The target is an archaeal PIN domain-containing protein.

Target sequence: MTSLVFDTDVLSTFGKIKRLDLLEKLFPGADFSIPTSVNNELFKAKDCGYEFVDHITDSRIFEVTLLRQEELGFLEKLRDERRKLGPGELECISICKHRDSVLVTNDTAAKKVCDHYDIKFIDLSMLLKSLIVTDILTSKEVEALIDEIEDKDKVIISNADYILNSNDL

Starting minibinder: MSERERRAKKDTEELILLIFQEVMEEEEASGRSPSFSLSESSKEMLEELRKAYPGMSVREIAREVGRKARELLAQ

In silico complex, binder last:
Amino acid sequence: MTSLVFDTDVLSTFGKIKRLDLLEKLFPGADFSIPTSVNNELFKAKDCGYEFVDHITDSRIFEVTLLRQEELGFLEKLRDERRKLGPGELECISICKHRDSVLVTNDTAAKKVCDHYDIKFIDLSMLLKSLIVTDILTSKEVEALIDEIEDKDKVIISNADYILNSNDL
Amino acid sequence: MSERERRAKKDTEELILLIFQEVMEEEEASGRSPSFSLSESSKEMLEELRKAYPGMSVREIAREVGRKARELLAQ
């Protein structure tokens, strides 16, 4: 299935670096969606003055998705079992479980739940590596992109060597 | 939906499958447990891709499929 469901974290990363175009280039036929709670997080960030939200909304590539009744039931089960997950992650996981969609997330707890329920996920490292593998960006360009992500997200990408090794074909 | 869009959706579905297969091959080479399992229909699609691109690695197929999809939508 070509539907990708985004949690706030990876989405925000690409919004902050202003490179949402890379997601479209990497997955040119995919449907991109966000659940209601992720959309609400973006509205709250916009109200607080975070400019990256405008880049996301102005792109118009993300469709807001509502949960179905059976997905709400599964979400309640997850909430009881996985108290470390926020509303955005719970909604994303429930949608992906029921629709056979791919979850885009960098959250470790969400990834563990995906492993448990056989939900496919793509994290930031896989996205960056795929840009090299598919020749959208060179290794040098992805190295510069990693530097920008670390600066703007105030994070450290500890597996940069793994990502950059993708050009050895 | 246009024929161009239909082809791009198929190419993107194949590309996502190839990305997962590349990750699984790297995990196996490093001795790690697999993060994914593929459905029988996904395995069949991957086998058809391997037949369509004889002598090419999963990474090489992903590169070519991705290039084709981008060219299709760049017009």

Every structure and every effect on binding described here comes from computation, not from experiment.

The first design combines Thr12→Asn and Glu13→Asn in helix 1 with Leu73→Gly in helix 3, which presumably makes it a poorer binder than the starting design. Thr12 lies against the target's Phe27, Gly29 and Ala30 and hydrogen-bonds to the Gly29 backbone. Asn12 instead meets the target's Thr2 and Phe27 and bonds to the Pro28 backbone. Asn13 trades packing on the target's Thr2 for a hydrogen bond, and Gly73 all but lets go of Pro28. The binder's Lys9 also loses its salt bridge to the target's Asp31. The hold on this target loop seems to loosen, though no single swap can be blamed.

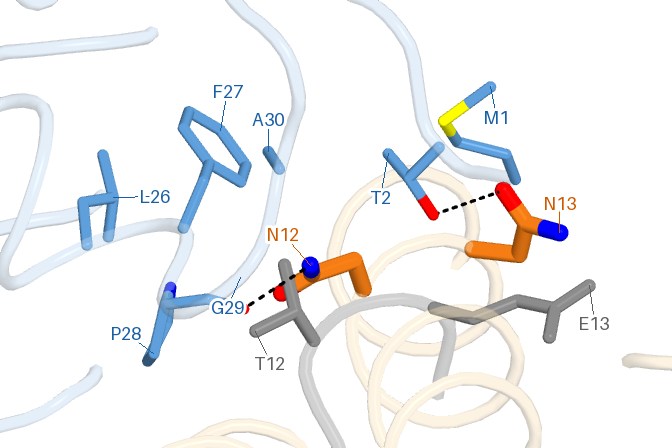
Thr12→Asn and Glu13→Asn near the target's Thr2 and Phe27 to Ala30, with old side chains in gray, new ones in orange and target residues in blue. The close-ups each come from a single predicted structure, whose polar contacts are dashed; the description keeps to bonds found in a majority of the models.

Lys9→Arg, in helix 1, is predicted to be beneficial and is carried forward. Like lysine, arginine rests on the target's Gly29 and forms a salt bridge with Asp31, though the hydrogen bond to the Gly29 backbone goes. Elsewhere, the binder's Ala69 gains the target's Pro28, while its Arg59 loses a bond to Ser166. Arginine's broad charged group may pair better with aspartate, but the contacts do not clearly explain the gain.

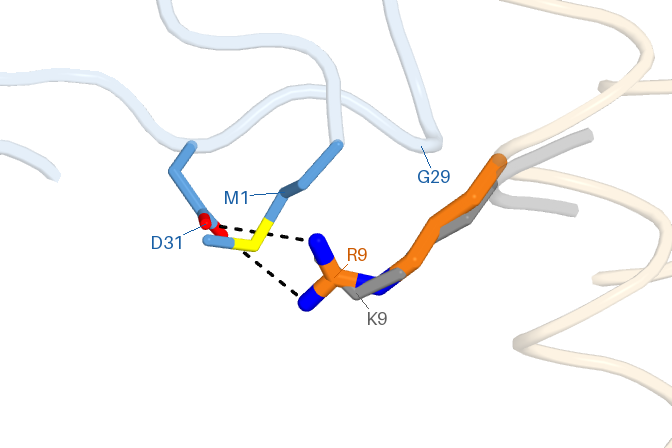
Lys9→Arg with the target's Met1, Gly29 and Asp31.

With Thr12→Ile, in helix 1, modelled engagement of the target falls sharply, and the binder has no reliable placement. Isoleucine is branched like threonine, but it is larger and lacks a hydroxyl to bond to the backbone of the target's Gly29. This spot probably calls for a small polar side chain.

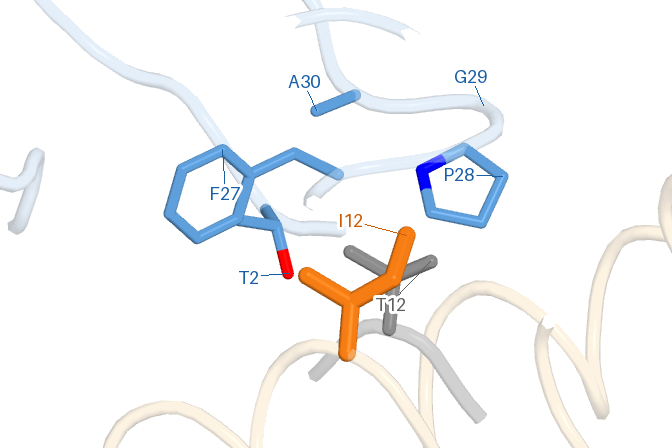
Thr12→Ile with the target's Thr2 and Phe27 to Ala30.

The Ile19→Gln variant's predicted binding falls far short of the best design so far. Ile19, in helix 1, sits against the target's Phe27 and Ser130. The variant docks differently, with Gln19 against the target's Leu66 and hydrogen-bonded to the Leu67 backbone. A polar amide likely makes a poor partner for the Phe27 ring.

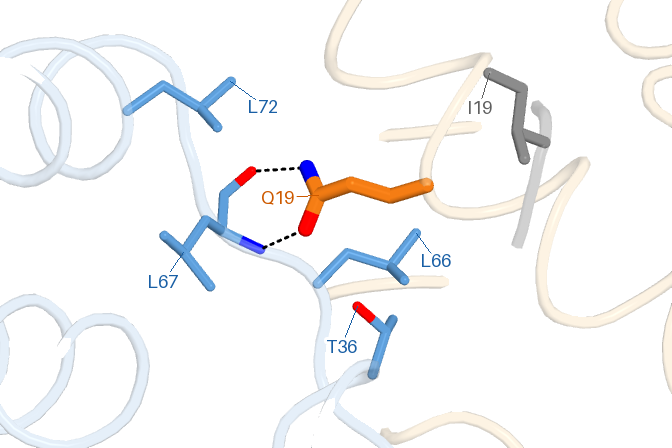
Ile19→Gln with the target's Thr36, Leu66, Leu67 and Leu72, the old binder laid onto the new pose.

Arg59→Tyr, in helix 3, presumably leaves the binder far inferior to the best design so far. Arg59 lies along the target's Val133 and Leu169, close to the positive Lys129. Tyrosine removes that pairing of like charges but keeps only the Val133 contact. Farther away, the binder's Arg9 gains contacts, but its Thr12 loses the target's Gly29 and its Phe20 loses Val102. A rigid ring may fit here less well than a flexible chain.

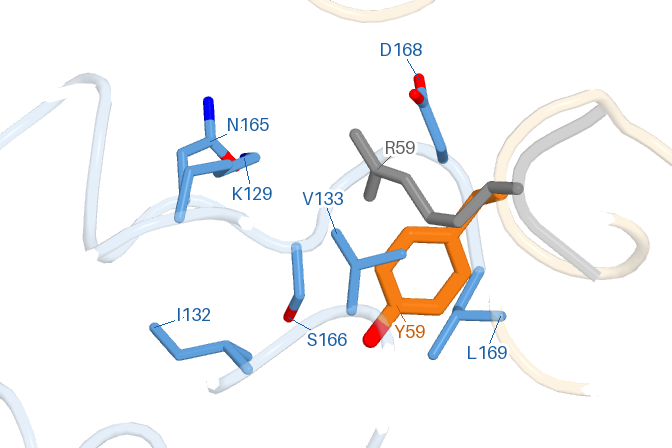
Arg59→Tyr with target residues including Lys129, Val133 and Leu169.

The next design joins Thr12→Ile and Ile16→Leu in helix 1 with Phe36→Ile in the following loop, and the computed verdict is strongly detrimental. No dependable pose emerges. In the best design so far, Ile16 touches the target's Phe27, and Phe36 covers Lys120, Phe121 and Met126. Thr12→Ile alone already has this effect, so the result says little about the other swaps.

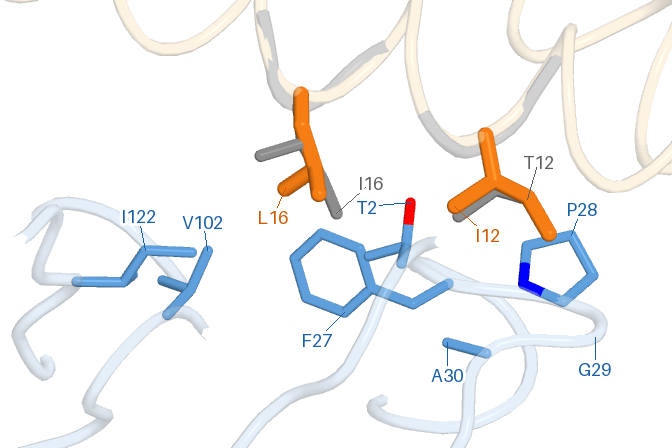
Thr12→Ile and Ile16→Leu with target residues including Phe27, Gly29, Val102 and Ile122.

With Leu15→Glu, in helix 1, predicted engagement drops steeply, and the complex cannot be placed with confidence. Leu15 rests against the target's Thr134. Glutamate puts a charge where a hydrocarbon side chain was, and shielding that charge from water at the interface is probably costly.

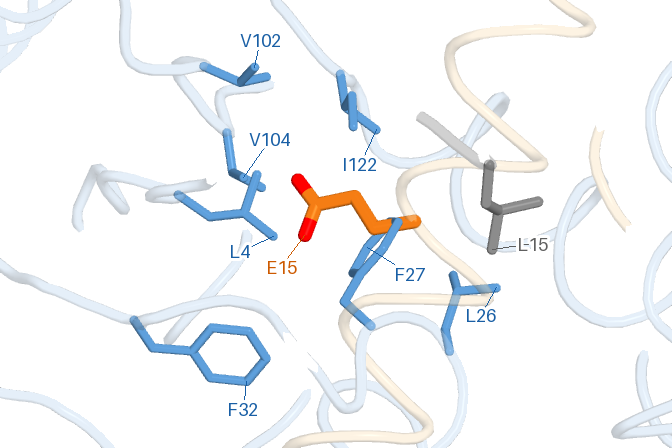
Leu15→Glu with target residues including Leu26, Phe27 and Phe32, the variant laid onto the earlier design's pose.

Carrying Phe20→Ile in helix 1 with Ala69→Glu and Arg70→Thr in helix 3, the next design is expected to bind far less well than the best design so far. It finds no convincing pose. Before the swaps, Phe20 lies on the target's Val102, Lys120, Ile122 and Met126, and Ala69 meets Pro28. Arg70 reaches the target's Lys25 and Ile136 and bonds to the Thr134 backbone. Shorter side chains at 20 and 70, or a new charge beside the proline, could each be responsible.

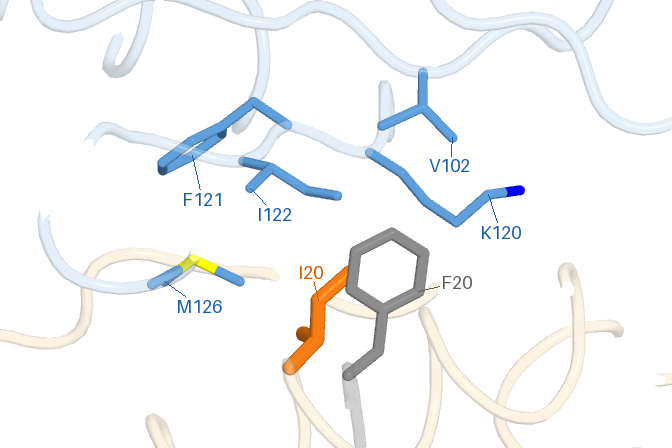
Phe20→Ile with the target's Val102, Lys120, Phe121, Ile122 and Met126.

Arg59→Lys, in helix 3, presumably makes the binder superior to the best design so far, and it is kept. Lysine lies on the target's Val133 and Leu169 just as arginine does, and its charge is still near Lys129, so the contacts do not explain the gain. Taken with the tyrosine result, it suggests that a long, flexible chain matters more here than relief from charge repulsion.

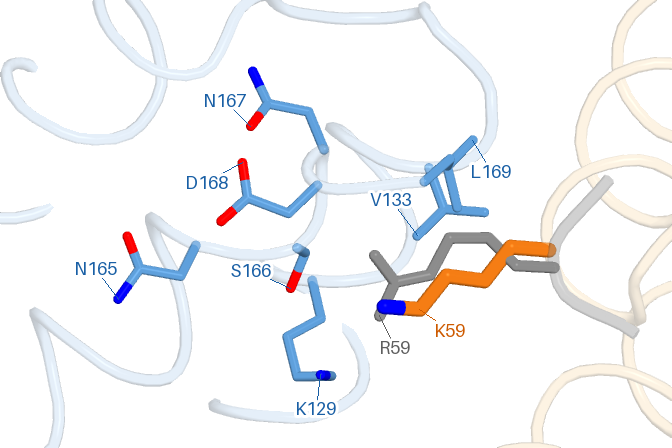
Arg59→Lys with target residues including Lys129, Val133 and Leu169.

Ser35→Met, in the loop after helix 1, is computed to be highly detrimental. Serine only grazes the target's Asp115, whereas methionine settles against Phe121. The added nonpolar contact does not account for the loss. Serine may instead help shape the binder loop that carries Phe36.

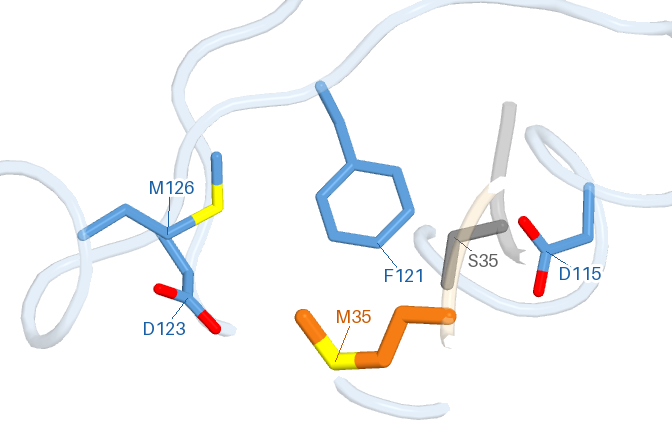
Ser35→Met with the target's Asp115, Phe121, Asp123 and Met126.

With Glu26→Asp in helix 1, Phe36→Ile in the loop and Ala52→Glu in helix 2, modelled engagement wanes greatly. The shorter Asp26 keeps the salt bridge to the target's Lys129 but loses both packing and a hydrogen bond with Tyr162. Ile36 holds the target's Met126 and gives up Lys120 and Phe121. Position 52 has no lasting target contact either way. The binder shifts, parting its Arg9 from the target's Gly29 and Asp31 and its Leu15 from Leu26. Reduced reach at 26, 36 or both is a plausible cause.

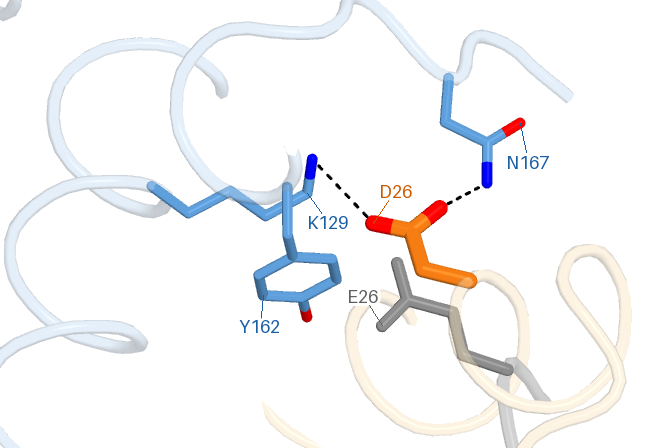
Glu26→Asp with the target's Lys129, Tyr162 and Asn167.

The Ser35→Ala variant's expected binding lags far behind the best design so far. Alanine brushes the target's Asp115 as serine does, but its loop neighbours change: Phe36 loses the target's Lys120, and Ser37 loses a hydrogen bond to Asp118. The binder's Phe20 also exchanges the target's Val102 for Phe121. Since both a large and a small nonpolar replacement fare badly, serine's hydroxyl may be what keeps the loop in position.

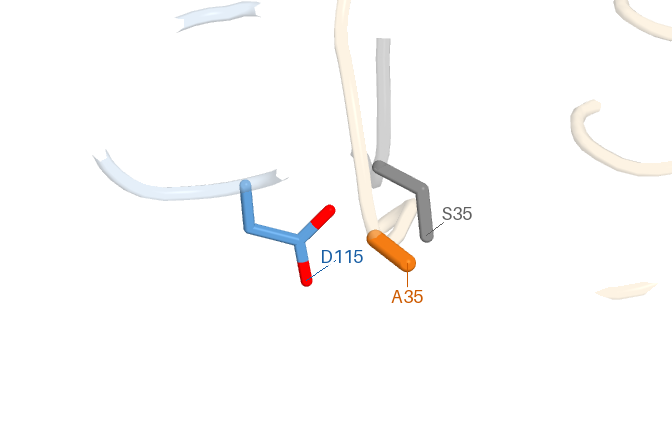
Ser35→Ala with the target's Asp115.

Phe36→Ile on its own presumably makes the binder far inferior to the best design so far. No trustworthy pose remains. A short, branched side chain probably cannot span the target's Lys120, Phe121 and Met126 as the flat ring does. This loop swap could by itself account for the losses in both earlier combinations that contain it.

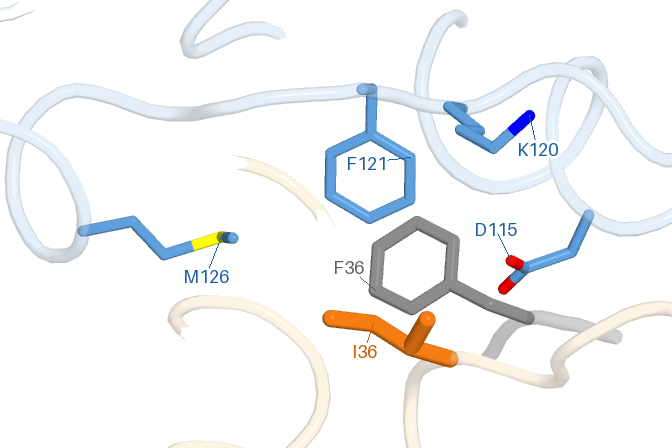
Phe36→Ile with the target's Asp115, Lys120, Phe121 and Met126.

Glu22→Met and Val23→Thr in helix 1, together with Ser42→Gln in helix 2, are predicted to be beneficial, and all three are carried forward. Glu22 has no stable partner on the target, while Met22 reaches Val133. Thr23 only skims the target's Met126, against which valine sits more firmly. Gln42 comes lightly within reach of the target's Met1 and Lys120, and the binder's Glu13 picks up Thr2. The nonpolar methionine–valine contact is a plausible source of the gain, but the swaps are not tested separately.

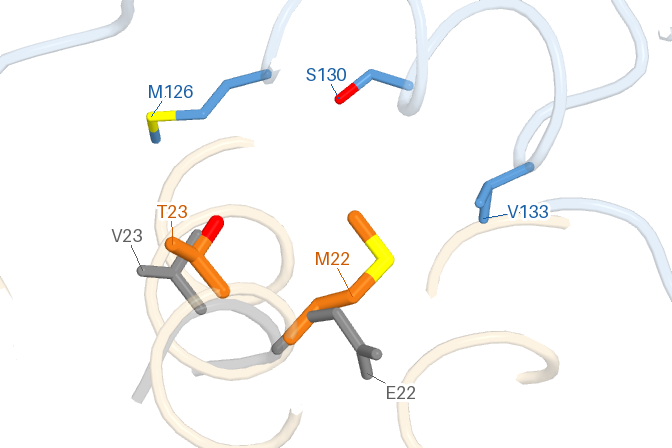
Glu22→Met and Val23→Thr with the target's Met126, Ser130 and Val133.

With Phe20→Leu, in helix 1, computed engagement stays about the same, and the swap is not adopted. Phe20 touches the target's Met1, Val102, Lys120, Ile122 and Met126, of which leucine keeps only Lys120. In the binder's loop, Phe36 loses the target's Met126, but Ser35 gains Phe121 and Ser37 forms a backbone hydrogen bond with Asp118. These gains may offset the losses. A residue with many contacts is not necessarily irreplaceable.

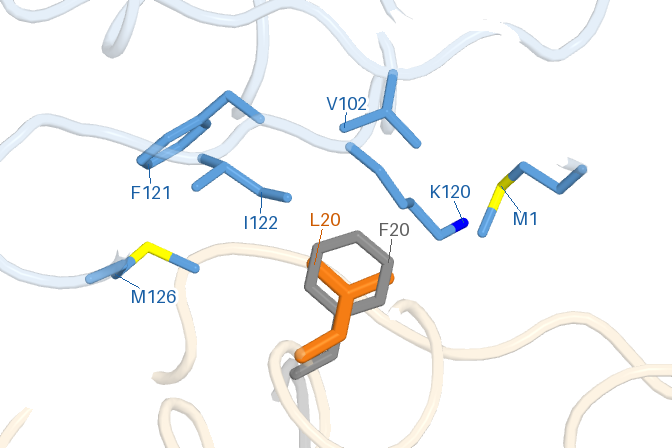
Phe20→Leu with target residues including Val102, Lys120, Ile122 and Met126.

Combining Arg9→Tyr and Ile19→Tyr in helix 1 with Phe36→Leu in the loop gives predicted binding far below the best design so far. The binder has no credible placement. Tyr9 cannot replace arginine's salt bridge to the target's Asp31, Tyr19 may crowd Phe27 and Ser130, and Leu36 lacks the ring that lies on Phe121. Their separate effects are unknown.

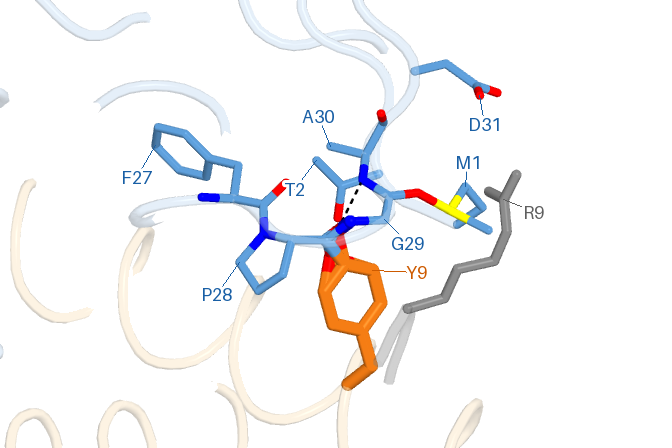
Arg9→Tyr with the target's Met1, Thr2 and Phe27 to Asp31.

The best design overall carries Lys9→Arg, Glu22→Met, Val23→Thr, Ser42→Gln and Arg59→Lys. It has a confidently modelled interface and is predicted to bind far better than the starting design.

Final sequence: MSERERRARKDTEELILLIFQMTMEEEEASGRSPSFSLSESQKEMLEELRKAYPGMSVKEIAREVGRKARELLAQ

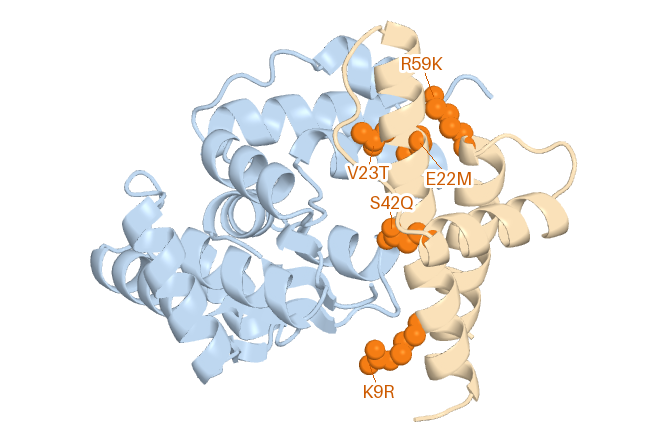
The whole final complex, with the target in pale blue, the binder in pale orange and side chains that differ from the start as orange spheres.

The predictions favor a binder whose first helix grips the target from Leu26 to Asp31. That means arginine at 9 for the target's Asp31, a small hydroxyl-bearing threonine at 12 for the Gly29 backbone, and nonpolar side chains at 15, 16 and 19 around Leu26 and Phe27. In the binder's loop, they favor serine at 35 and phenylalanine at 36, whose ring covers the target's Lys120, Phe121 and Met126. Position 20 accepts phenylalanine or leucine, and at 59 lysine is preferred beside the target's Val133.

Other features of the best model have less direct support. Met22 meets the target's Val133, and Glu26 reaches both Lys129 and Tyr162. In helix 3, Arg63 pairs with the target's Asp135, Arg70 bonds to the Thr134 backbone, and Ala69 and Leu73 lie against Pro28.

The predictions argue against isoleucine at 12 or 36, a negative charge at 15, a polar amide at 19, nonpolar replacements for Ser35 and tyrosine at 59.